# Side-chain replacements in a minibinder against a CGNR zinc finger

The target is a CGNR zinc finger protein from Corynebacterium, or possibly one domain of it. Its binding site consists mostly of helices and loops, with exposed hydrophobic side chains among polar and charged ones.

Target sequence: MKAQYTVDGVLVRPFEPISTQFLSSRFYDGRTIVDALETPELAEQWFAVMTQELSRPPVAHVDAGALDALRGLRDGVATVYEHALGNNRDQIADSLNALVGSVEIAPAIPKRKSQALIDFAGRGNPLESFMAEVALSCAFTVSAPQVAQLEKCEGPNCVLYYTRMRDSQHWCSNTCGNRARVARHARK

Starting binder, 94 residues: MEIKFKLEEKEDGTIEVTQKVDDVEVKVEGDSKARLVRRIARMYKRFMAENDPDDPDVQLDFARRFVNLMPESAFFSGNPDIYEKALKIFKKLN

The predicted pose of the binder on its target:
Amino acid sequence: MKAQYTVDGVLVRPFEPISTQFLSSRFYDGRTIVDALETPELAEQWFAVMTQELSRPPVAHVDAGALDALRGLRDGVATVYEHALGNNRDQIADSLNALVGSVEIAPAIPKRKSQALIDFAGRGNPLESFMAEVALSCAFTVSAPQVAQLEKCEGPNCVLYYTRMRDSQHWCSNTCGNRARVARHARK
Amino acid sequence: MEIKFKLEEKEDGTIEVTQKVDDVEVKVEGDSKARLVRRIARMYKRFMAENDPDDPDVQLDFARRFVNLMPESAFFSGNPDIYEKALKIFKKLN
Repeated sequence: MKAQYTVDGVLVRPFEPISTQFLSSRFYDGRTIVDALETPELAEQWFAVMTQELSRPPVAHVDAGALDALRGLRDGVATVYEHALGNNRDQIADSLNALVGSVEIAPAIPKRKSQALIDFAGRGNPLESFMAEVALSCAFTVSAPQVAQLEKCEGPNCVLYYTRMRDSQHWCSNTCGNRARVARHARK
Repeated sequence: MEIKFKLEEKEDGTIEVTQKVDDVEVKVEGDSKARLVRRIARMYKRFMAENDPDDPDVQLDFARRFVNLMPESAFFSGNPDIYEKALKIFKKLN
């Protein structure tokens, strides 16, 4: 199954929550760790690929302050995920509440045709709206029942988290499964 | 178990997606600017371009992927009916 692919050096994972996709802005490409949040230009490219491939709202400009905020958000999400994987309830609550408190989230009553009574959206510019969505996606991902499917890939040098879609899934992708098989074979 | 995904693009530009498992269905619709509905429709088309839509295992795989995304989207939209139906289907498939 093609669960993920790359476009212009950006890893695209279309069936992962946005918080997990955002964590995947840093990934092992088979040679080294690449990080889309290393420079403003790389972050802008990451957002362009998210718009192109996943129809996400555009984020056209990332300055140095915005880049630092994005890195902080990514670290916060990773911390929450690690506490969830360790089943550390108080630490999950503390880290998640800190993450959500770091972004602006405002309920809104939609003006357009909607079955929803209240809508939840970021009130800031497109970047602030993205960051709010990531924080809420993280909260949802580490909540029951979704948290039972949250896994960390143990492929060689892999740093990715993934959603386990089948009991037989042990890796984030077939690529990491192949790397693990090659690594075991080399030790024989 | 009967698993079916339906995509309908109406003349007024409304997109409607339906995931059905036996007698439970979750239905989501939006106009041409509804980013979530458009993303799901695009992913379905791409997924089925590479797979046989008449294969029950393909339908099951897509249904699992669809319902994994729907609870957070329904929650962010404040739509508890969609949320509850998506969770019911999630439990049937897992």

All structures and binding outcomes here are computed, and none has been checked by experiment. Each step alters the parent sequence, meaning the top-ranked design so far, and is compared with it.

## Step 1: R46->P

Binder R46, in helix 1, forms a salt bridge with target E53 and lies against target Y5, hydrogen-bonding to it. What does proline do here?

Result: Predicted affinity is far lower, and no reliable bound arrangement emerges. Proline cannot make arginine's polar contacts and probably disrupts the helix too.

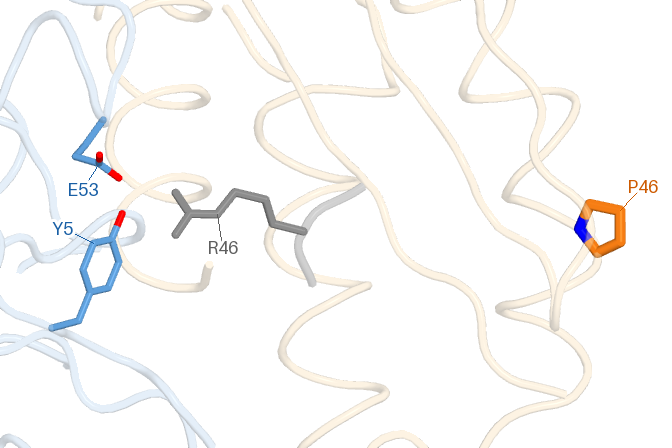
R46->P overlaid on the parent's pose near target Y5 and E53, with the old side chain gray, the new one orange and target residues blue. In every panel, a dashed line is a polar contact in that particular model; the text counts only contacts that most of the models share.

## Step 2: D61->N and R64->W

In binder helix 2, D61 touches target M1 and pairs with target R166, while R64 sits near that same positive charge. How does neutralizing both fare?

Result: The variant ranks far lower and cannot be placed confidently. Losing the salt bridge may outweigh any relief from repulsion, though tryptophan's bulk could also contribute.

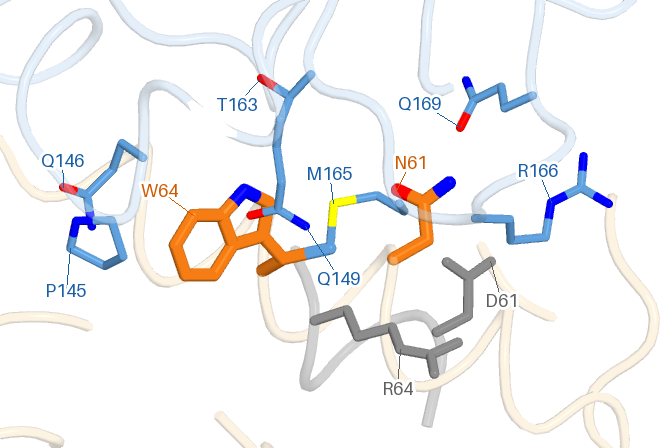
D61->N and R64->W near target T163, M165 and R166.

## Step 3: F76->L and F90->K

Binder F76, in helix 2, rests on target L136 and S137. F90, in helix 3, meets target P145 and Q149. What follows from replacing both rings?

Result: Predicted affinity is essentially unchanged, and the parent sequence stays. L76 still touches L136, and K90 hydrogen-bonds to target Q146 and Q149, perhaps compensating for lost packing.

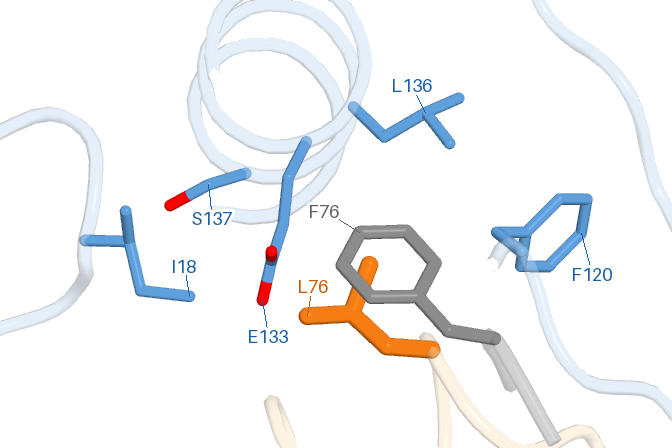
F76->L beside target E133, L136 and S137.

## Step 4: F62->L and L69->F

Both residues contact target F15 from binder helix 2. Can they trade side chains?

Result: The swap gives a poorer predicted binder, with uncertain placement. Composition is unchanged, which suggests that shape around F15 matters beyond hydrophobicity alone.

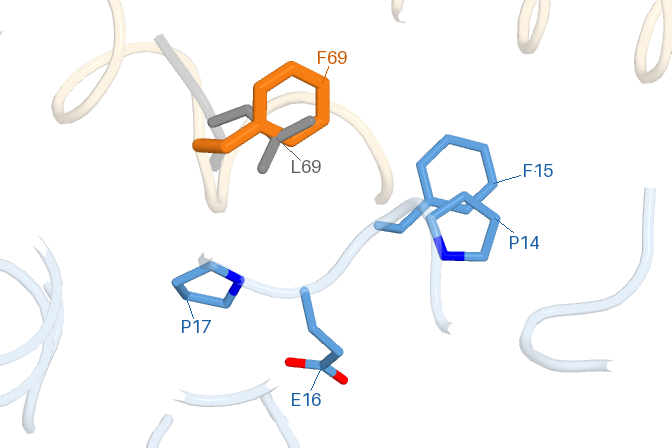
L69->F beside target P14, F15 and P17.

## Step 5: I82->R

Binder I82, in helix 3, only grazes target Q115. How does a long, charged side chain compare?

Result: It ranks lower, without a dependable model of the complex. Target contacts do not explain this, but isoleucine may support the binder's own fold.

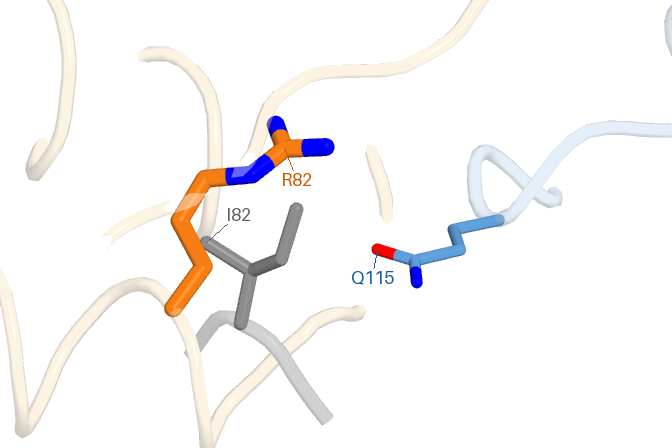
I82->R near target Q115.

## Step 6: N68->P

Binder N68, in helix 2, lies against target T163 and M165. Does proline suit this position?

Result: By the model, the variant is far less likely to bind, and its position on the target is unresolved. Proline lacks a backbone amide hydrogen and probably distorts this interface helix.

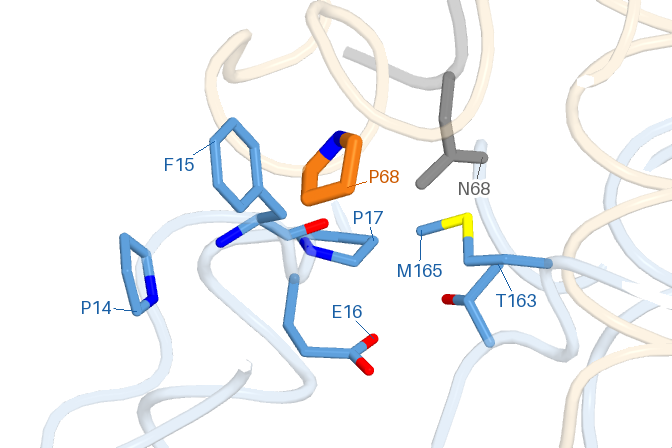
N68->P overlaid on the parent's pose near target F15, T163 and M165.

## Step 7: R39->H and D61->S

Binder R39, in helix 1, is near the similarly charged target R56, while D61 contacts target M1 and R166. What do two shorter side chains bring?

Result: Predicted affinity is lower, with no trustworthy docking geometry. As in step 2, loss of the D61 salt bridge is a plausible cause, though neither step isolates it.

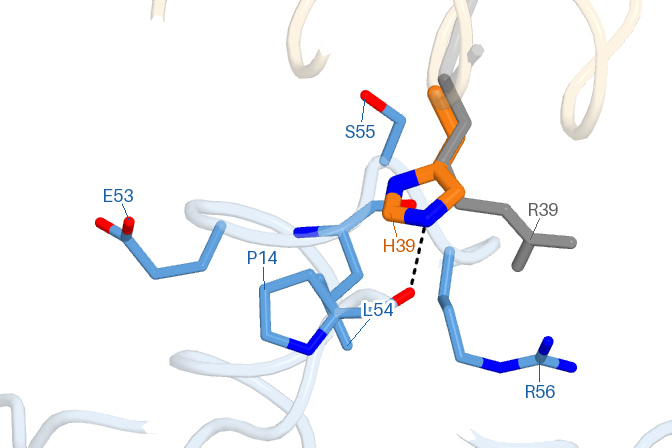
R39->H near target E53, L54 and R56.

## Step 8: A34->D and F76->L

Binder A34 sits in a loop without consistent target contact, and F76 touches target L136 and S137. How does this pair rank?

Result: It ranks far higher, and both replacements enter the parent sequence. L76 contacts target E133, L136 and S137, while D34 has no stable partner. Elsewhere, binder F47, N51 and V58 gain contacts with target A3, K2 and M1, respectively. Leucine may let the binder settle differently, but F76->L also appears in the neutral step 3, so neither replacement earns sole credit.

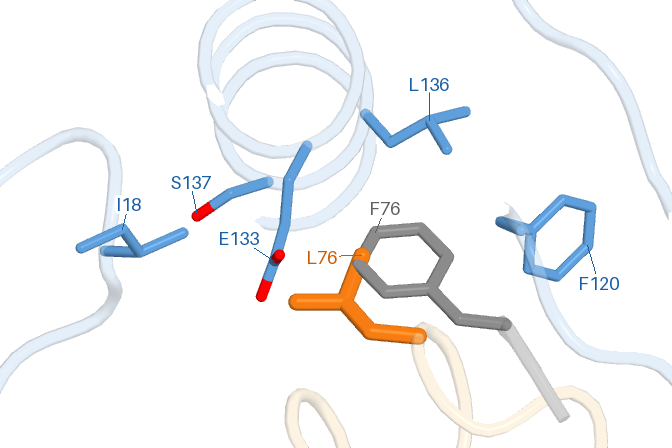
F76->L among target F120, E133, L136 and S137.

## Step 9: F62->Y

Binder F62 presses against target F15. What is the effect of adding a hydroxyl?

Result: This is a much poorer predicted binder. Y62 makes no lasting target contact, and binder R46 loses its packing against target Y5. Together with step 4, this suggests a snug, nonpolar space suited to phenylalanine.

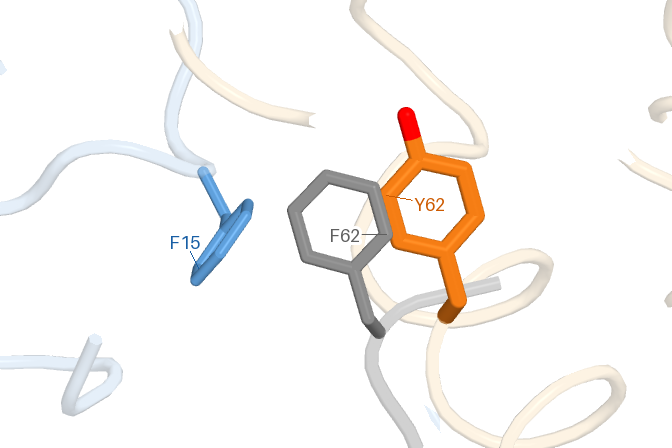
F62->Y near target F15.

## Step 10: N51->D and S77->A

Binder loop residue N51 touches target M1 and hydrogen-bonds to the K2 backbone. S77, in helix 2, brushes target A116 and I118. What happens when both change?

Result: Predicted affinity is much lower. D51 hydrogen-bonds to the M1 backbone instead, A77 makes only faint contact, and binder F47 and V58 lose target A3 and M1, respectively. A looser hold on the target's N-terminus may contribute, but the two replacements' effects cannot be separated.

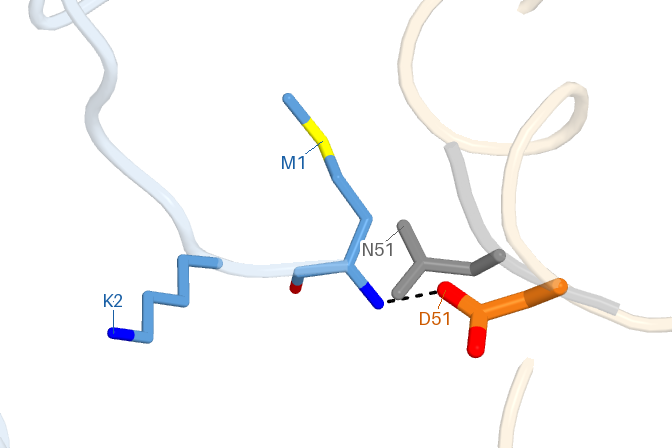
N51->D beside target M1 and K2.

## Step 11: R65->K and P71->M

In binder helix 2, R65 contacts target A3, F15 and M165, and P71 meets target F140. How do lysine and methionine compare?

Result: The variant is more likely to bind, by the model, and becomes the parent sequence. K65 retains F15 and M165, while M71 reaches target P145 as well as F140. Binder D12, E29 and D31 gain contacts with target loop residues K113, Q115 and R112, although F47 loses M1 and A3. Removing a helical proline may help, but K65 could share the credit.

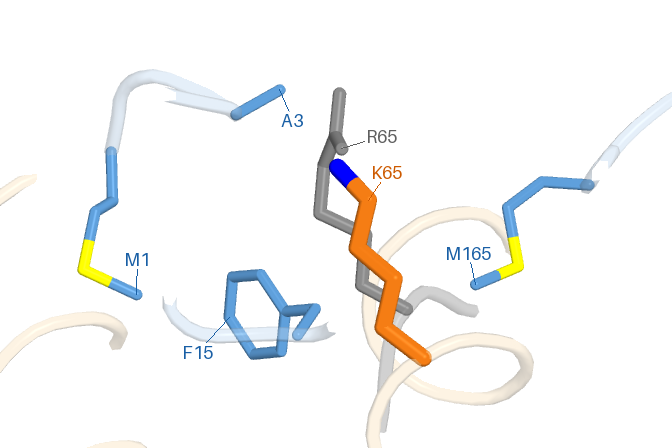
R65->K near target A3, F15 and M165.

## Step 12: E72->N and I82->R

Binder E72, in helix 2, sits among target P17, I18 and F140, hydrogen-bonding to S137 and the I18 backbone. I82 now rests against target Q115. What does replacing both do?

Result: The design ranks far lower. N72 keeps only F140, and R82 has no regular target contact. Asparagine is probably too short to make glutamate's bonds, although I82->R already carries a penalty alone.

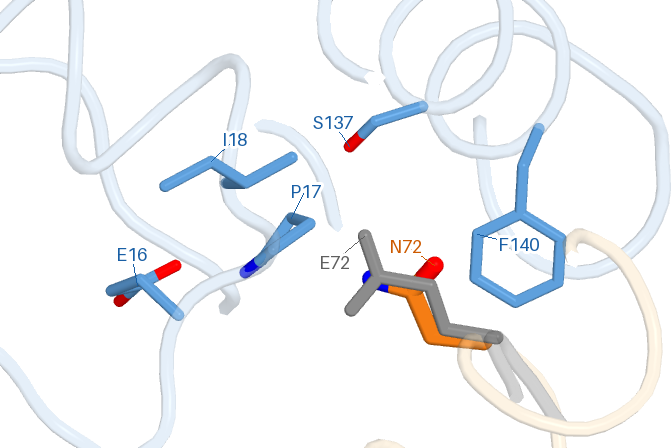
E72->N near target P17, I18, S137 and F140.

## Step 13: K27->P and R64->M

Binder K27, in strand 3, skims target Q115, and R64 lightly touches target M165 and R166. How do these peripheral positions respond?

Result: The pair makes a poorer predicted binder. M64 settles against M165, but P27 has no steady partner and binder D31 loses target R112. Proline may disturb the strand facing that target loop.

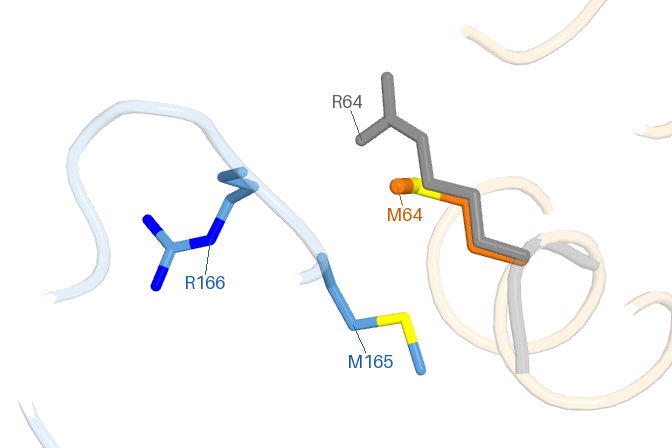
R64->M beside target M165 and R166.

## Step 14: L36->H

Binder L36, in helix 1, has marginal contact with target E133. What does a polar ring do here?

Result: Predicted affinity is higher, and H36 joins the parent sequence. It lies against target Q115 and hydrogen-bonds to D119, while binder E29 takes over from D12 in pairing with target K113. Histidine probably suits this polar patch because it offers a bond that leucine cannot.

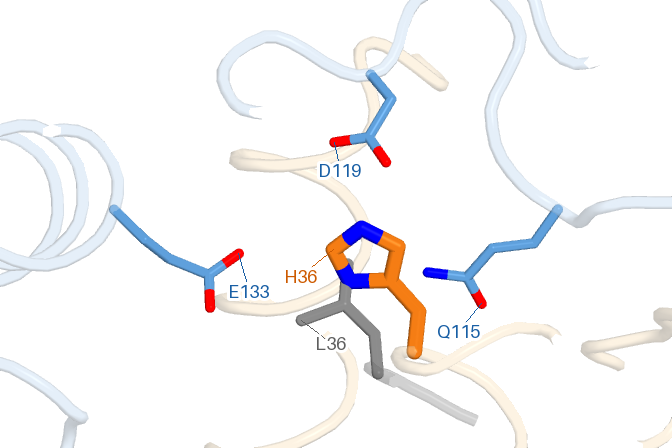
L36->H near target Q115, D119 and E133.

## Step 15: E72->Q and G78->V

Binder E72 hydrogen-bonds to target I18 and S137, and loop residue G78 bonds backbone to backbone with target I118. How do an amide and a branched side chain fare?

Result: The model makes binding far less likely. Q72 touches target P17 and F140 but loses both hydrogen bonds. V78 contacts target I118 and F120 without the backbone bond. Position 72 may need a carboxylate as well as length, and position 78 glycine's flexibility, but neither is tested alone.

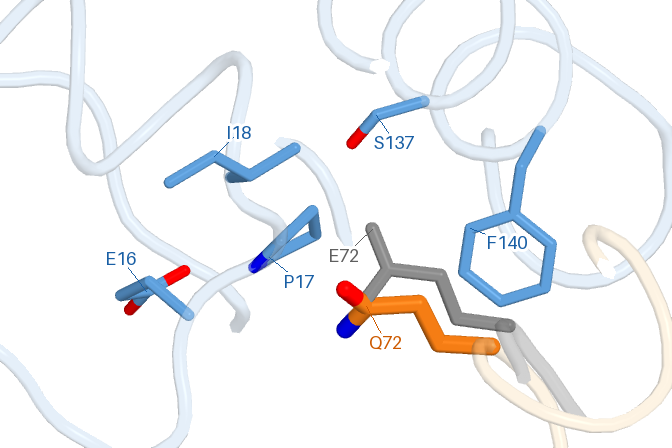
E72->Q near target P17, I18, S137 and F140.

## The design with A34->D, L36->H, R65->K, P71->M and F76->L

The step 14 design is the best overall and ranks far higher than the start, with a confidently predicted interface.

Final sequence: MEIKFKLEEKEDGTIEVTQKVDDVEVKVEGDSKDRHVRRIARMYKRFMAENDPDDPDVQLDFARKFVNLMMESAFLSGNPDIYEKALKIFKKLN

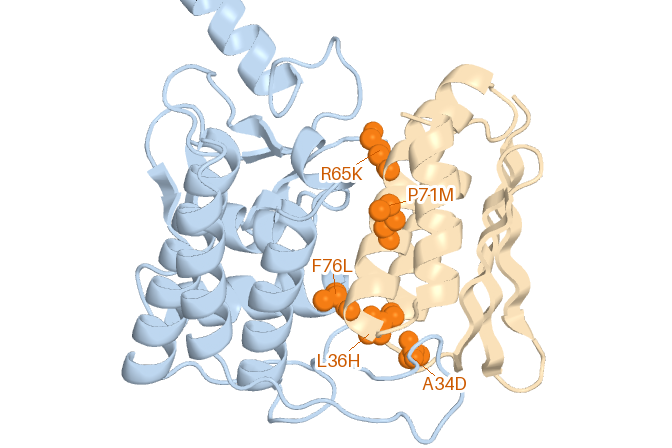
The final complex, with the target pale blue, the binder pale orange and side chains that differ from the start as orange spheres.

## What this target wants from a binder

The predictions favor nonpolar packing from binder helix 2: K65's hydrocarbon stretch against target F15 and M165, M71 and F75 against F140, and L76 against L136. They also favor keeping phenylalanine at binder position 62.

Around this packing, they favor matched polar partners. Binder R42 and R46 pair with target E53, D61 with R166, and E72 with S137 and the I18 backbone. Along the target loop from R112 to F120, binder H36 bonds to D119, while strand 3 and residues 76 to 78 supply backbone hydrogen bonds.

The models disfavor proline at helical positions 46 and 68, tyrosine at 62 and arginine at 82. On the less direct evidence of paired replacements, they also argue against proline in strand 3, losing the carboxylates at 61 and 72, and disturbing N51, S77 or G78.